# Designing a minibinder against lymphocyte antigen 75

## The covered surface

The binder in this study covers a surface of lymphocyte antigen 75, from Amphibalanus amphitrite, where short strands and loops meet helices. Leucines, prolines and methionines make much of this surface nonpolar, with acidic and other polar residues among them. The structures and binding effects described here are plausible, but all are predicted and none is measured.

The target sequence, which may be one domain of the protein: MLGPNTWIVLFLATRAALGCPNSQWLATGDDDCFLPLPPSMANVTADDALEICHDIEATSSLPEILDDEDQQMVHELSGGSNIWLGLRRSSSTSAWVWPSGKAAIFTKWANEQPVQGDENCVYMNFAQGAWYNSYCNSGSDTNIALCYVKWKEEMDKQ

The starting binder, 93 residues long: GKEAEKRQIRARRAELRVQIAEVEAQIAEVEAQLAAADAADPDSPESRRLRRRRRGLKMQRRRLYIQDFMLKRRLEELEYGATLVELYLEAKR

Backbone model:
């Protein structure tokens, strides 16, 4: 029969053991992990937000939204602030691409978005959860960064 | 005061952990039922119904996890004057 220490070890195999870089990340019960950054990191550019996420966890990125459930999660995590998304294009005529390399099939663009020109990064507006394009290296269109990693996939890589 | 708020937060987090465990059990049950239904016919009405129920349960679980996470961060603020991620980032500078 298994001893009481086996039960203790089994109970200590918690949700955190299943999956994020550390206990400061929100584990979702799936492979997705999120780290909302505090208001003291407000007014960063999209490029700054991405750099901060990489400094915290080198394999992380800005959020990827592939369906309505992802959209609702990220909108809820915005906490009353605009939030930079991982969606980006390399030029004004290039396709919008997520950090994974996936094309943007699911979208929540605001009315008349995206606009033409060199606004090649994307943020989610707090009020409606709608997406707007913006410059990657200027402006203060968002008040927080939100870091994202699909951690189990990252641990499965060499 | 702060100590009363911390006690209220800890109590709410204990409730959320129970609710999360209940939803996790429901998800496991639906996944077993779905595996059986899919083995018979993955395009059946029963398989589609079970997928919708699984999706609803996973959304409920996500909301509970977010609530617990926000309370965890509030508790850190009350105990330490800042969230632990703020302290980490300040120390890293």
């Amino acid at each position: 029969m298994l001893g009481p220490n086996t039960w203790i070890v089994l109970f200590l195999a918690t949700r955190a053991a299943l999956g994020c870089p550390n206990s400061q990340w929100l584990a979702t019960g799936d492979d997705d992990c999120f780290l909302p950054l505090p208001p003291s990191m407000a007014n960063v550019t999209a490029d700054d937000a991405l750099e901060i996420c990489h400094d915290i966890e080198a394999t992380s990125s800005l959020p990827e939204i592939l369906d309505d459930e992802d959209q609702q999660m990220v909108h809820e995590l915005s906490g009353g602030s605009n939030i930079w998304l991982g969606l980006r294009r390399s030029s004004s005529t290039s396709a919008w691409v997520w950090p994974s390399g996936k094309a943007a099939i699911f979208t929540k663009w605001a009315n008349e978005q995206p606009v033409q020109g060199d606004e090649n990064c994307v943020y989610m507006n707090f009020a409606q959860g709608a997406w707007y394009n913006s410059y990657c290296n200027s402006g203060s269109d968002t008040n927080i960064a939100l870091c994202y990693v699909k951690w189990k996939e990252e641990m499965d890589k060499q | 005061g702060k100590e009363a708020e911390k006690r209220q937060i800890r109590a709410r987090r204990a409730e959320l952990r129970v609710q999360i465990a209940e939803v996790e059990a429901q998800i496991a049950e639906v996944e077993a039922q779905l595996a059986a239904a899919d083995a018979a016919d993955p395009d059946s009405p029963e398989s589609r119904r079970l997928r919708r129920r699984r999706r609803g349960l996973k959304m409920q679980r996500r909301r509970l996890y977010i609530q617990d996470f926000m309370l965890k961060r509030r508790l850190e603020e009350l105990e330490y004057g800042a969230t632990l991620v703020e302290l980490y980032l300040e120390a890293k500078r």

The binder meets the target with helices 2 and 3. On helix 2, R55 and R61 form salt bridges with the target's E69 and D30, I66 rests against its M73, E76 and L77, and F69 covers its W25, L26 and P36. On helix 3, V85 lies against the target's L35 and P38, and L89 against its L37, M41 and I56.

Each trial mutates the current lead, the best design so far, and is compared with it. All mutations are in the binder. Both chains have an E76, so the two need to be kept apart.

## Helix 3 near Q24 and P38

Trial 1 makes Y88M, which scores level with the current lead. The tyrosine on helix 3 only grazes the target's I56, while the more flexible methionine settles against the target's Q24. Exchanging a marginal contact for one with a polar loop residue appears to gain nothing, and the mutation is not kept.

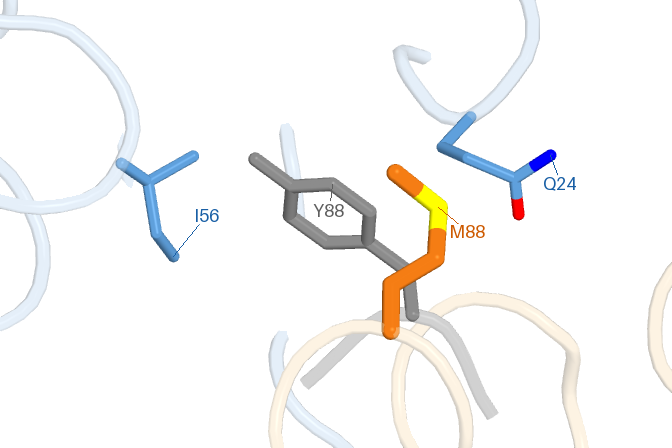
Y88M beside the target's Q24 and I56, with the old side chain in gray, the new one in orange and target residues in blue. These views use one predicted model apiece and draw its polar contacts as dashes; the text counts only contacts that most of the models share.

In trial 2, E86H scores below the current lead. Glutamate and histidine both lie against the target's P38, and the binder's V85 even gains a contact with the target's Q24, so the contacts do not explain the decline. The negative charge or flexibility of glutamate may suit this part of helix 3 better than a ring does. E86 stays.

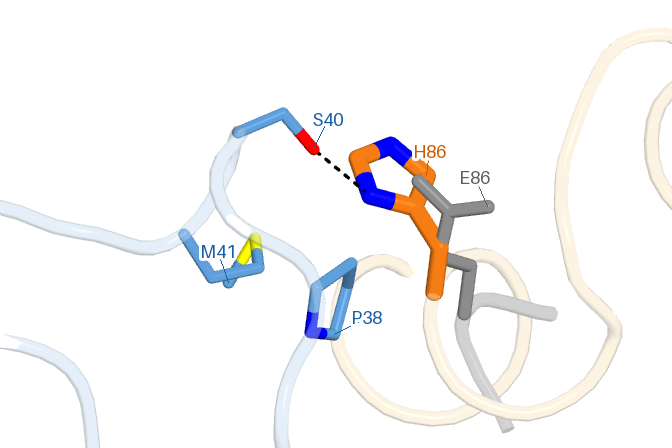
E86H with the target's P38, S40 and M41.

## Helix 2 and the neighbouring helices

Trial 3 combines Y65F+E76Y+Y88H and scores far below the current lead. The binder can no longer be placed reliably on the target, so there are no new contacts to read. Beforehand, Y65 lies against the target's T28 and G29, the binder's E76 brushes the target's Q24, and Y88 brushes its I56. The set removes a hydroxyl, replaces an acid with a bulky ring and shrinks another ring. The loss cannot be assigned to any one of these changes.

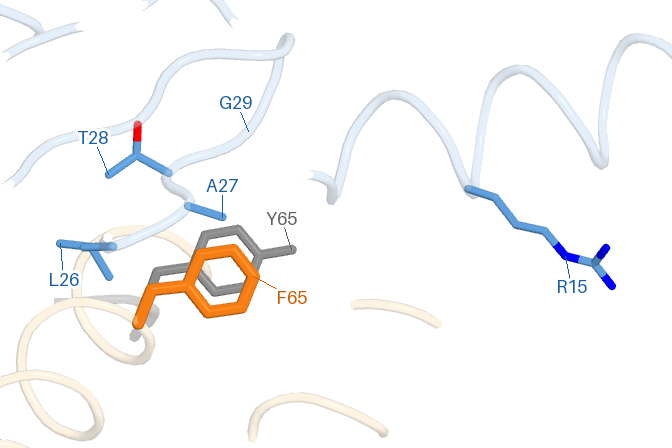
Y65F near the target's L26, A27, T28 and G29.

R63Y, in trial 4, scores about the same as the current lead. Neither arginine nor tyrosine holds a lasting contact with the target from this helix 2 position. Nearby, the binder's R61 loses its contact with the target's G29 and its salt bridge to D30. Since the design fares no worse, that bridge seems dispensable. The starting design remains the lead.

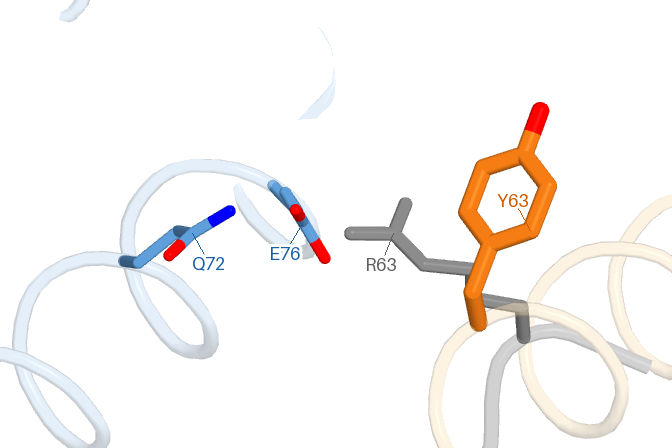
R63Y with the target's Q72 and E76.

Trial 5 introduces F69M+Y88L+L89I, and the design scores far below the current lead. No dependable binding mode remains. All the new residues are hydrophobic, but their shapes differ from the old ones. Methionine lacks the flat ring that F69 lays over the target's W25, L26 and P36. Isoleucine branches closer to the backbone than L89, which fits among the target's L37, M41 and I56. Either change could spoil a close fit, although neither is separated from the other or from Y88L.

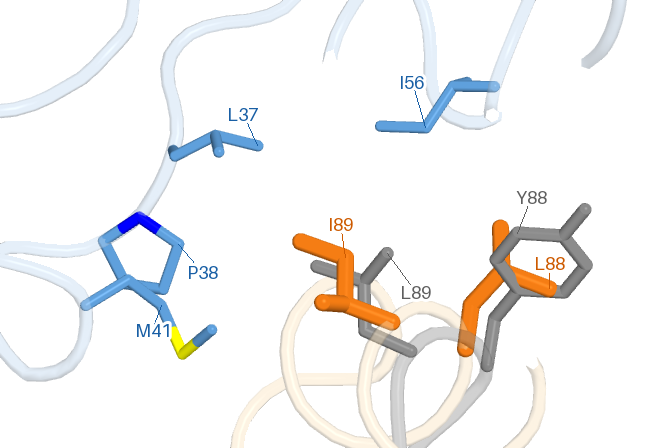
L89I and Y88L near the target's L37, P38, M41 and I56.

Trial 6 makes the single mutation E76A in the binder and scores far below the current lead. The modelled complex becomes unreliable, even though this helix 2 glutamate has only a glancing contact with the target's Q24. So slight a contact does not account for the result. The acid may instead help organize the binder, perhaps by balancing the many positive charges on helix 2. It also becomes a suspect in trial 3.

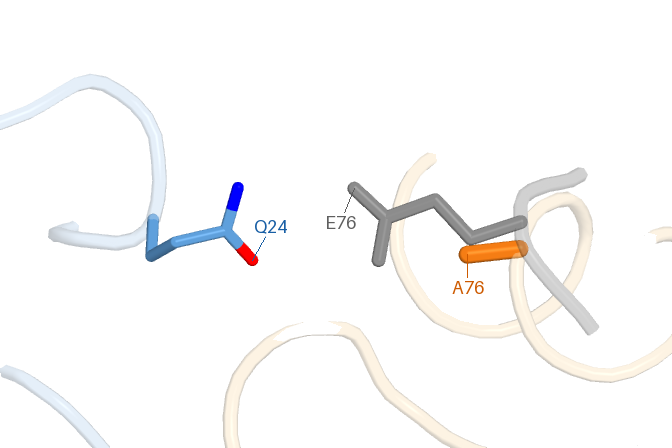
The binder's E76A beside the target's Q24.

With I20D+I66R+L84T, trial 7 scores far below the current lead. Again the binder has no well-defined position. I66R puts a long, charged side chain where isoleucine meets the target's M73, E76 and L77. The target's acid might welcome arginine, but its nonpolar neighbours probably would not. I20D adds a charge to helix 1, away from the interface, and could disturb the fold, while L84T shortens a side chain that leans on the target's Q24. Any of these may contribute.

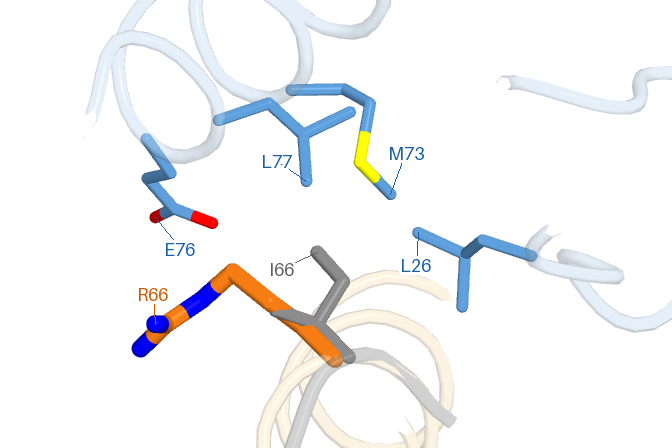
I66R among the target's L26, M73, E76 and L77.

Trial 8, R61Q+R63Q+E76Q, scores far below the current lead. Neutral glutamines replace charged residues along helix 2, and the prediction no longer settles on a complex. R61Q removes the charge that pairs with the target's D30, but trial 4 tolerates losing that bridge as well as losing R63. Suspicion therefore falls on the binder's E76, although this trial does not isolate it. Glutamine has nearly the shape of glutamate, which hints that the charge itself matters. None of these variants displaces the starting design.

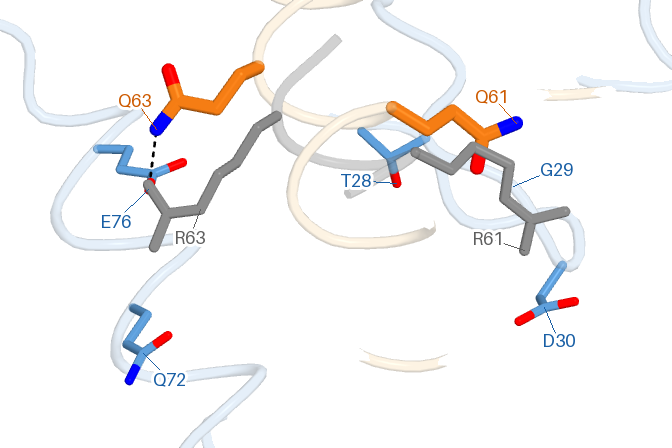
R61Q and R63Q near the target's T28, G29, D30, Q72 and E76.

## Helix 3 and the loop before it

Trial 9 makes T83P+Y88E+K92R and scores above the current lead. In the loop before helix 3, threonine only skims the target's P38, whereas proline rests firmly against it. Position 88 trades a faint contact with the target's I56 for one with Q24, and R92, like the lysine before it, just reaches the target's D55. The binder's V85 gains a backbone hydrogen bond to the target's Q24 as L84 eases away from that residue.

Proline restricts the backbone and offers a nonpolar ring, so it may both steady the loop and improve the fit. The gain belongs to the set, however, and all three mutations are carried forward in the new lead.

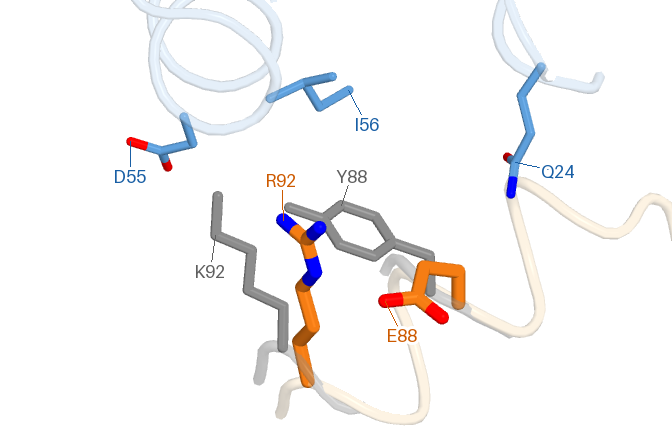
K92R and Y88E with the target's Q24, D55 and I56.

## Around the target's strands and L77

In trial 10, Y65K scores on a par with the current lead. The tyrosine lies along the target strand that carries T28. Lysine keeps a contact with T28 and donates a hydrogen bond to the backbone of the target's A27, while the binder's R61 loses touch with G29. The new bond brings no net benefit, perhaps because an exposed backbone carbonyl is already well served by water. Y65 is retained.

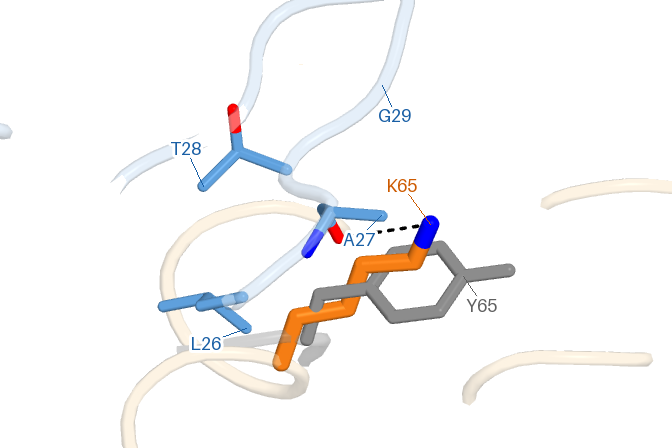
Y65K along the target's L26, A27, T28 and G29.

M70F, the mutation in trial 11, scores above the current lead. Methionine at this helix 2 position rests on the target's L77 alone. Phenylalanine keeps that contact and extends to the target's P36 and G79. Glycine has no side chain, so it plausibly leaves room for a broad ring to cover the nonpolar surface between the proline and the leucine.

Elsewhere, the binder's R92 gains a hydrogen bond to the backbone of the target's D55. Its K58 and R61 both lose salt bridges to the target's D30, and R61 also leaves G29. The improvement despite these losses suggests that nonpolar fit counts for more here than ion pairs with D30. M70F joins the lead.

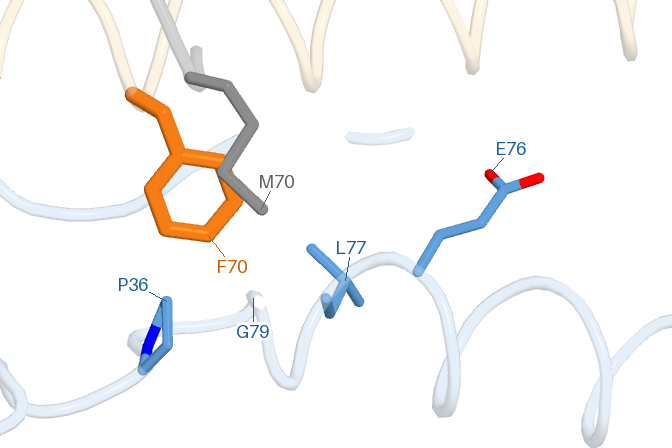
M70F with the target's P36, E76, L77 and G79.

Trial 12 tests V18A+L84I+E88M, which scores much the same as the current lead. Position 18 on helix 1 stays clear of the target. I84 sits more closely against the target's Q24 than leucine does, and M88, like glutamate, only brushes it. The binder's R61 regains the salt bridge to the target's D30 and touches G29, hydrogen bonding to its backbone. A longer list of contacts does not make a better design here, and the set is dropped.

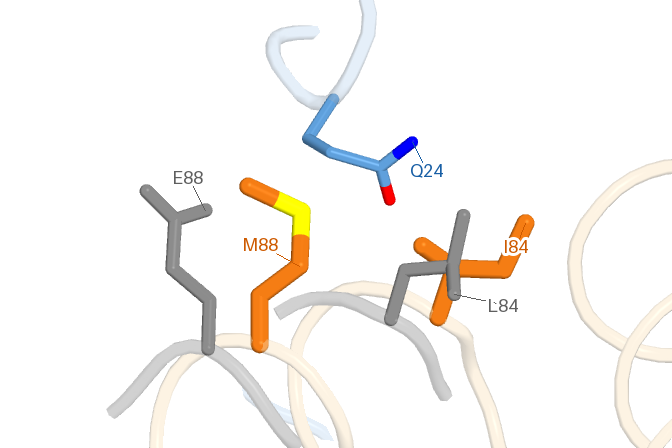
L84I and E88M beside the target's Q24.

Trial 13 brings together Y65K+I66G+F70H and scores below the current lead. K65 again bonds to the backbone of the target's A27 and touches T28, where tyrosine now makes only light contact. I66 fits against the target's L26, E76 and L77, but glycine hardly reaches the first two and loses L77. H70 keeps L77 and hydrogen bonds to the backbone of the target's E76, yet gives up P36 and G79. The binder's K58 recovers its bridge to the target's D30.

Because Y65K is neutral in trial 10, the likelier cause is the lost nonpolar contact at positions 66 and 70, for which the new polar bonds do not seem to compensate. Glycine may also weaken the helix.

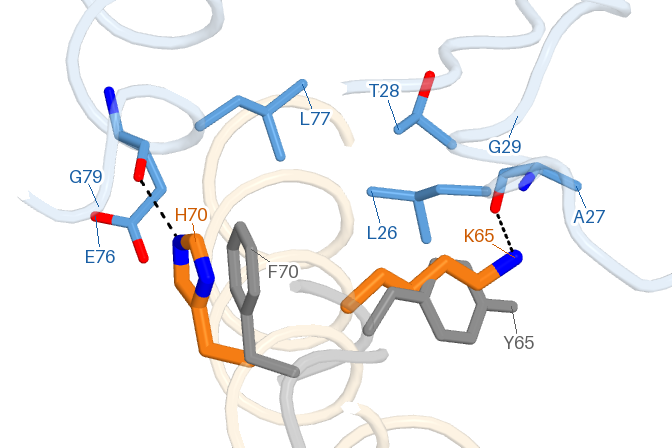
F70H and Y65K near the target's L26, A27, T28, E76, L77 and G79.

F70L alone, in trial 14, scores far below the current lead. Leucine keeps none of phenylalanine's hold on the target's P36, L77 and G79, and the binder's R62 also loses contact with the target's T28. Methionine and histidine both reach L77 from this position, so hydrophobicity alone is evidently insufficient. The short, branched leucine probably has the wrong reach and shape for the site. F70 stays.

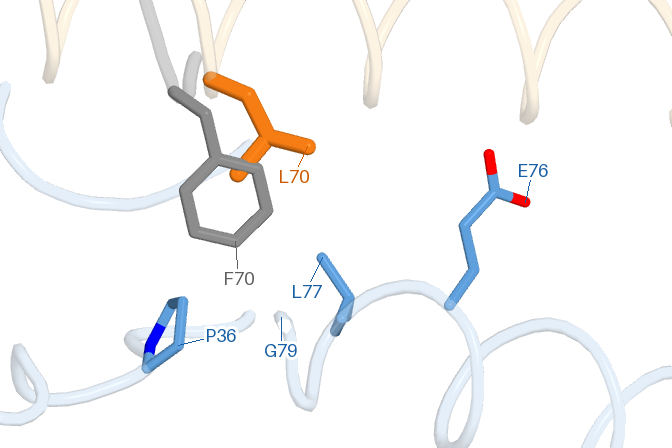
F70L with the target's P36, E76, L77 and G79.

Trial 15 makes P83L, and the result scores below the current lead. Leucine still lies against the target's P38, but other contacts shift. The binder's F70 loses the target's P36 and G79, and E86 loses the target's M41. New contacts from the binder's R61 to G29 and from its R73 to P36 do not make up the difference. Proline's value may thus lie in shaping the loop and positioning the helices, beyond simply touching P38. P83 is retained.

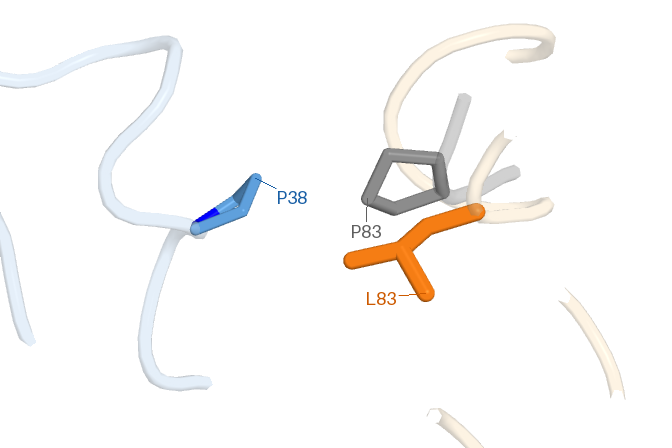
P83L beside the target's P38.

In trial 16, Y65I scores even with the current lead. Tyrosine lightly touches the target's L26, A27 and T28, whereas isoleucine sits against L26, and the binder's V85 gains a contact with the target's Q24. With aromatic, charged and aliphatic residues all faring alike, position 65 appears permissive. The lead is unchanged.

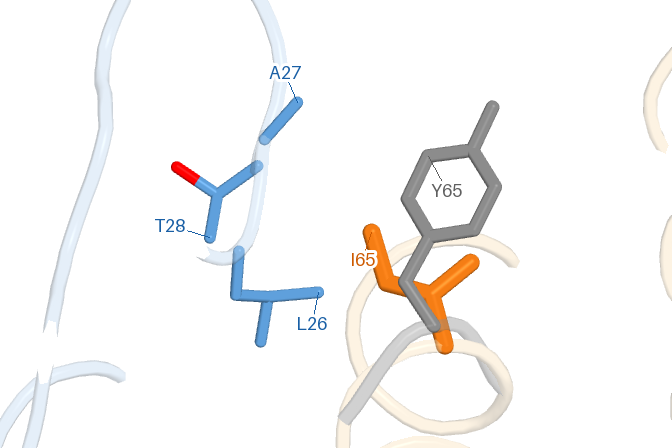
Y65I near the target's L26, A27 and T28.

## The interface as a whole

The best design is the one from trial 11, carrying M70F+T83P+Y88E+K92R. It scores far above the starting design, and its interface is predicted with confidence.

Its sequence: GKEAEKRQIRARRAELRVQIAEVEAQIAEVEAQLAAADAADPDSPESRRLRRRRRGLKMQRRRLYIQDFFLKRRLEELEYGAPLVELELEARR

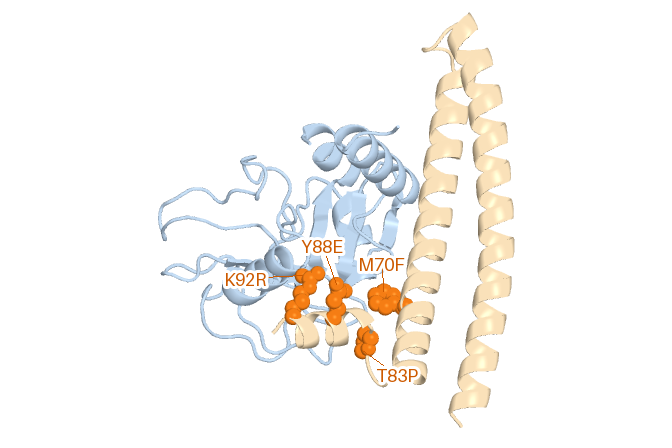
The final complex, with the target in pale blue, the binder in pale orange and the side chains that differ from the start as orange spheres.

The predictions favor a closely fitted nonpolar centre on helix 2. Binder position 70 has the clearest preference, for a phenylalanine spanning the target's P36, L77 and G79. Beside it, I66 meets the target's L26, E76 and L77, and F69 covers L26 and P36. A second patch uses the binder's P83 and V85 at the target's P38, and L89 at its M41 and I56. The cases for I66, F69 and L89 rest on contacts and combined mutations, and V85 is never varied.

Polar residues surround these patches. In the model, the binder's R55 and R62 pair with the target's E69, while K72, R73 and R92 bond to the backbone of the target's S23, P36 and D55, respectively. The binder's E86 bonds to the target's S40. Its own E76 is also worth keeping despite little direct contact.

Binder positions 63, 65 and 88 tolerate some variety, and extra contacts with the target's Q24 or D30 show no predicted benefit in themselves. The predictions argue against leucine at binder positions 70 and 83, histidine at 86, removing the acid at 76, and trading the central nonpolar contacts for small or polar side chains.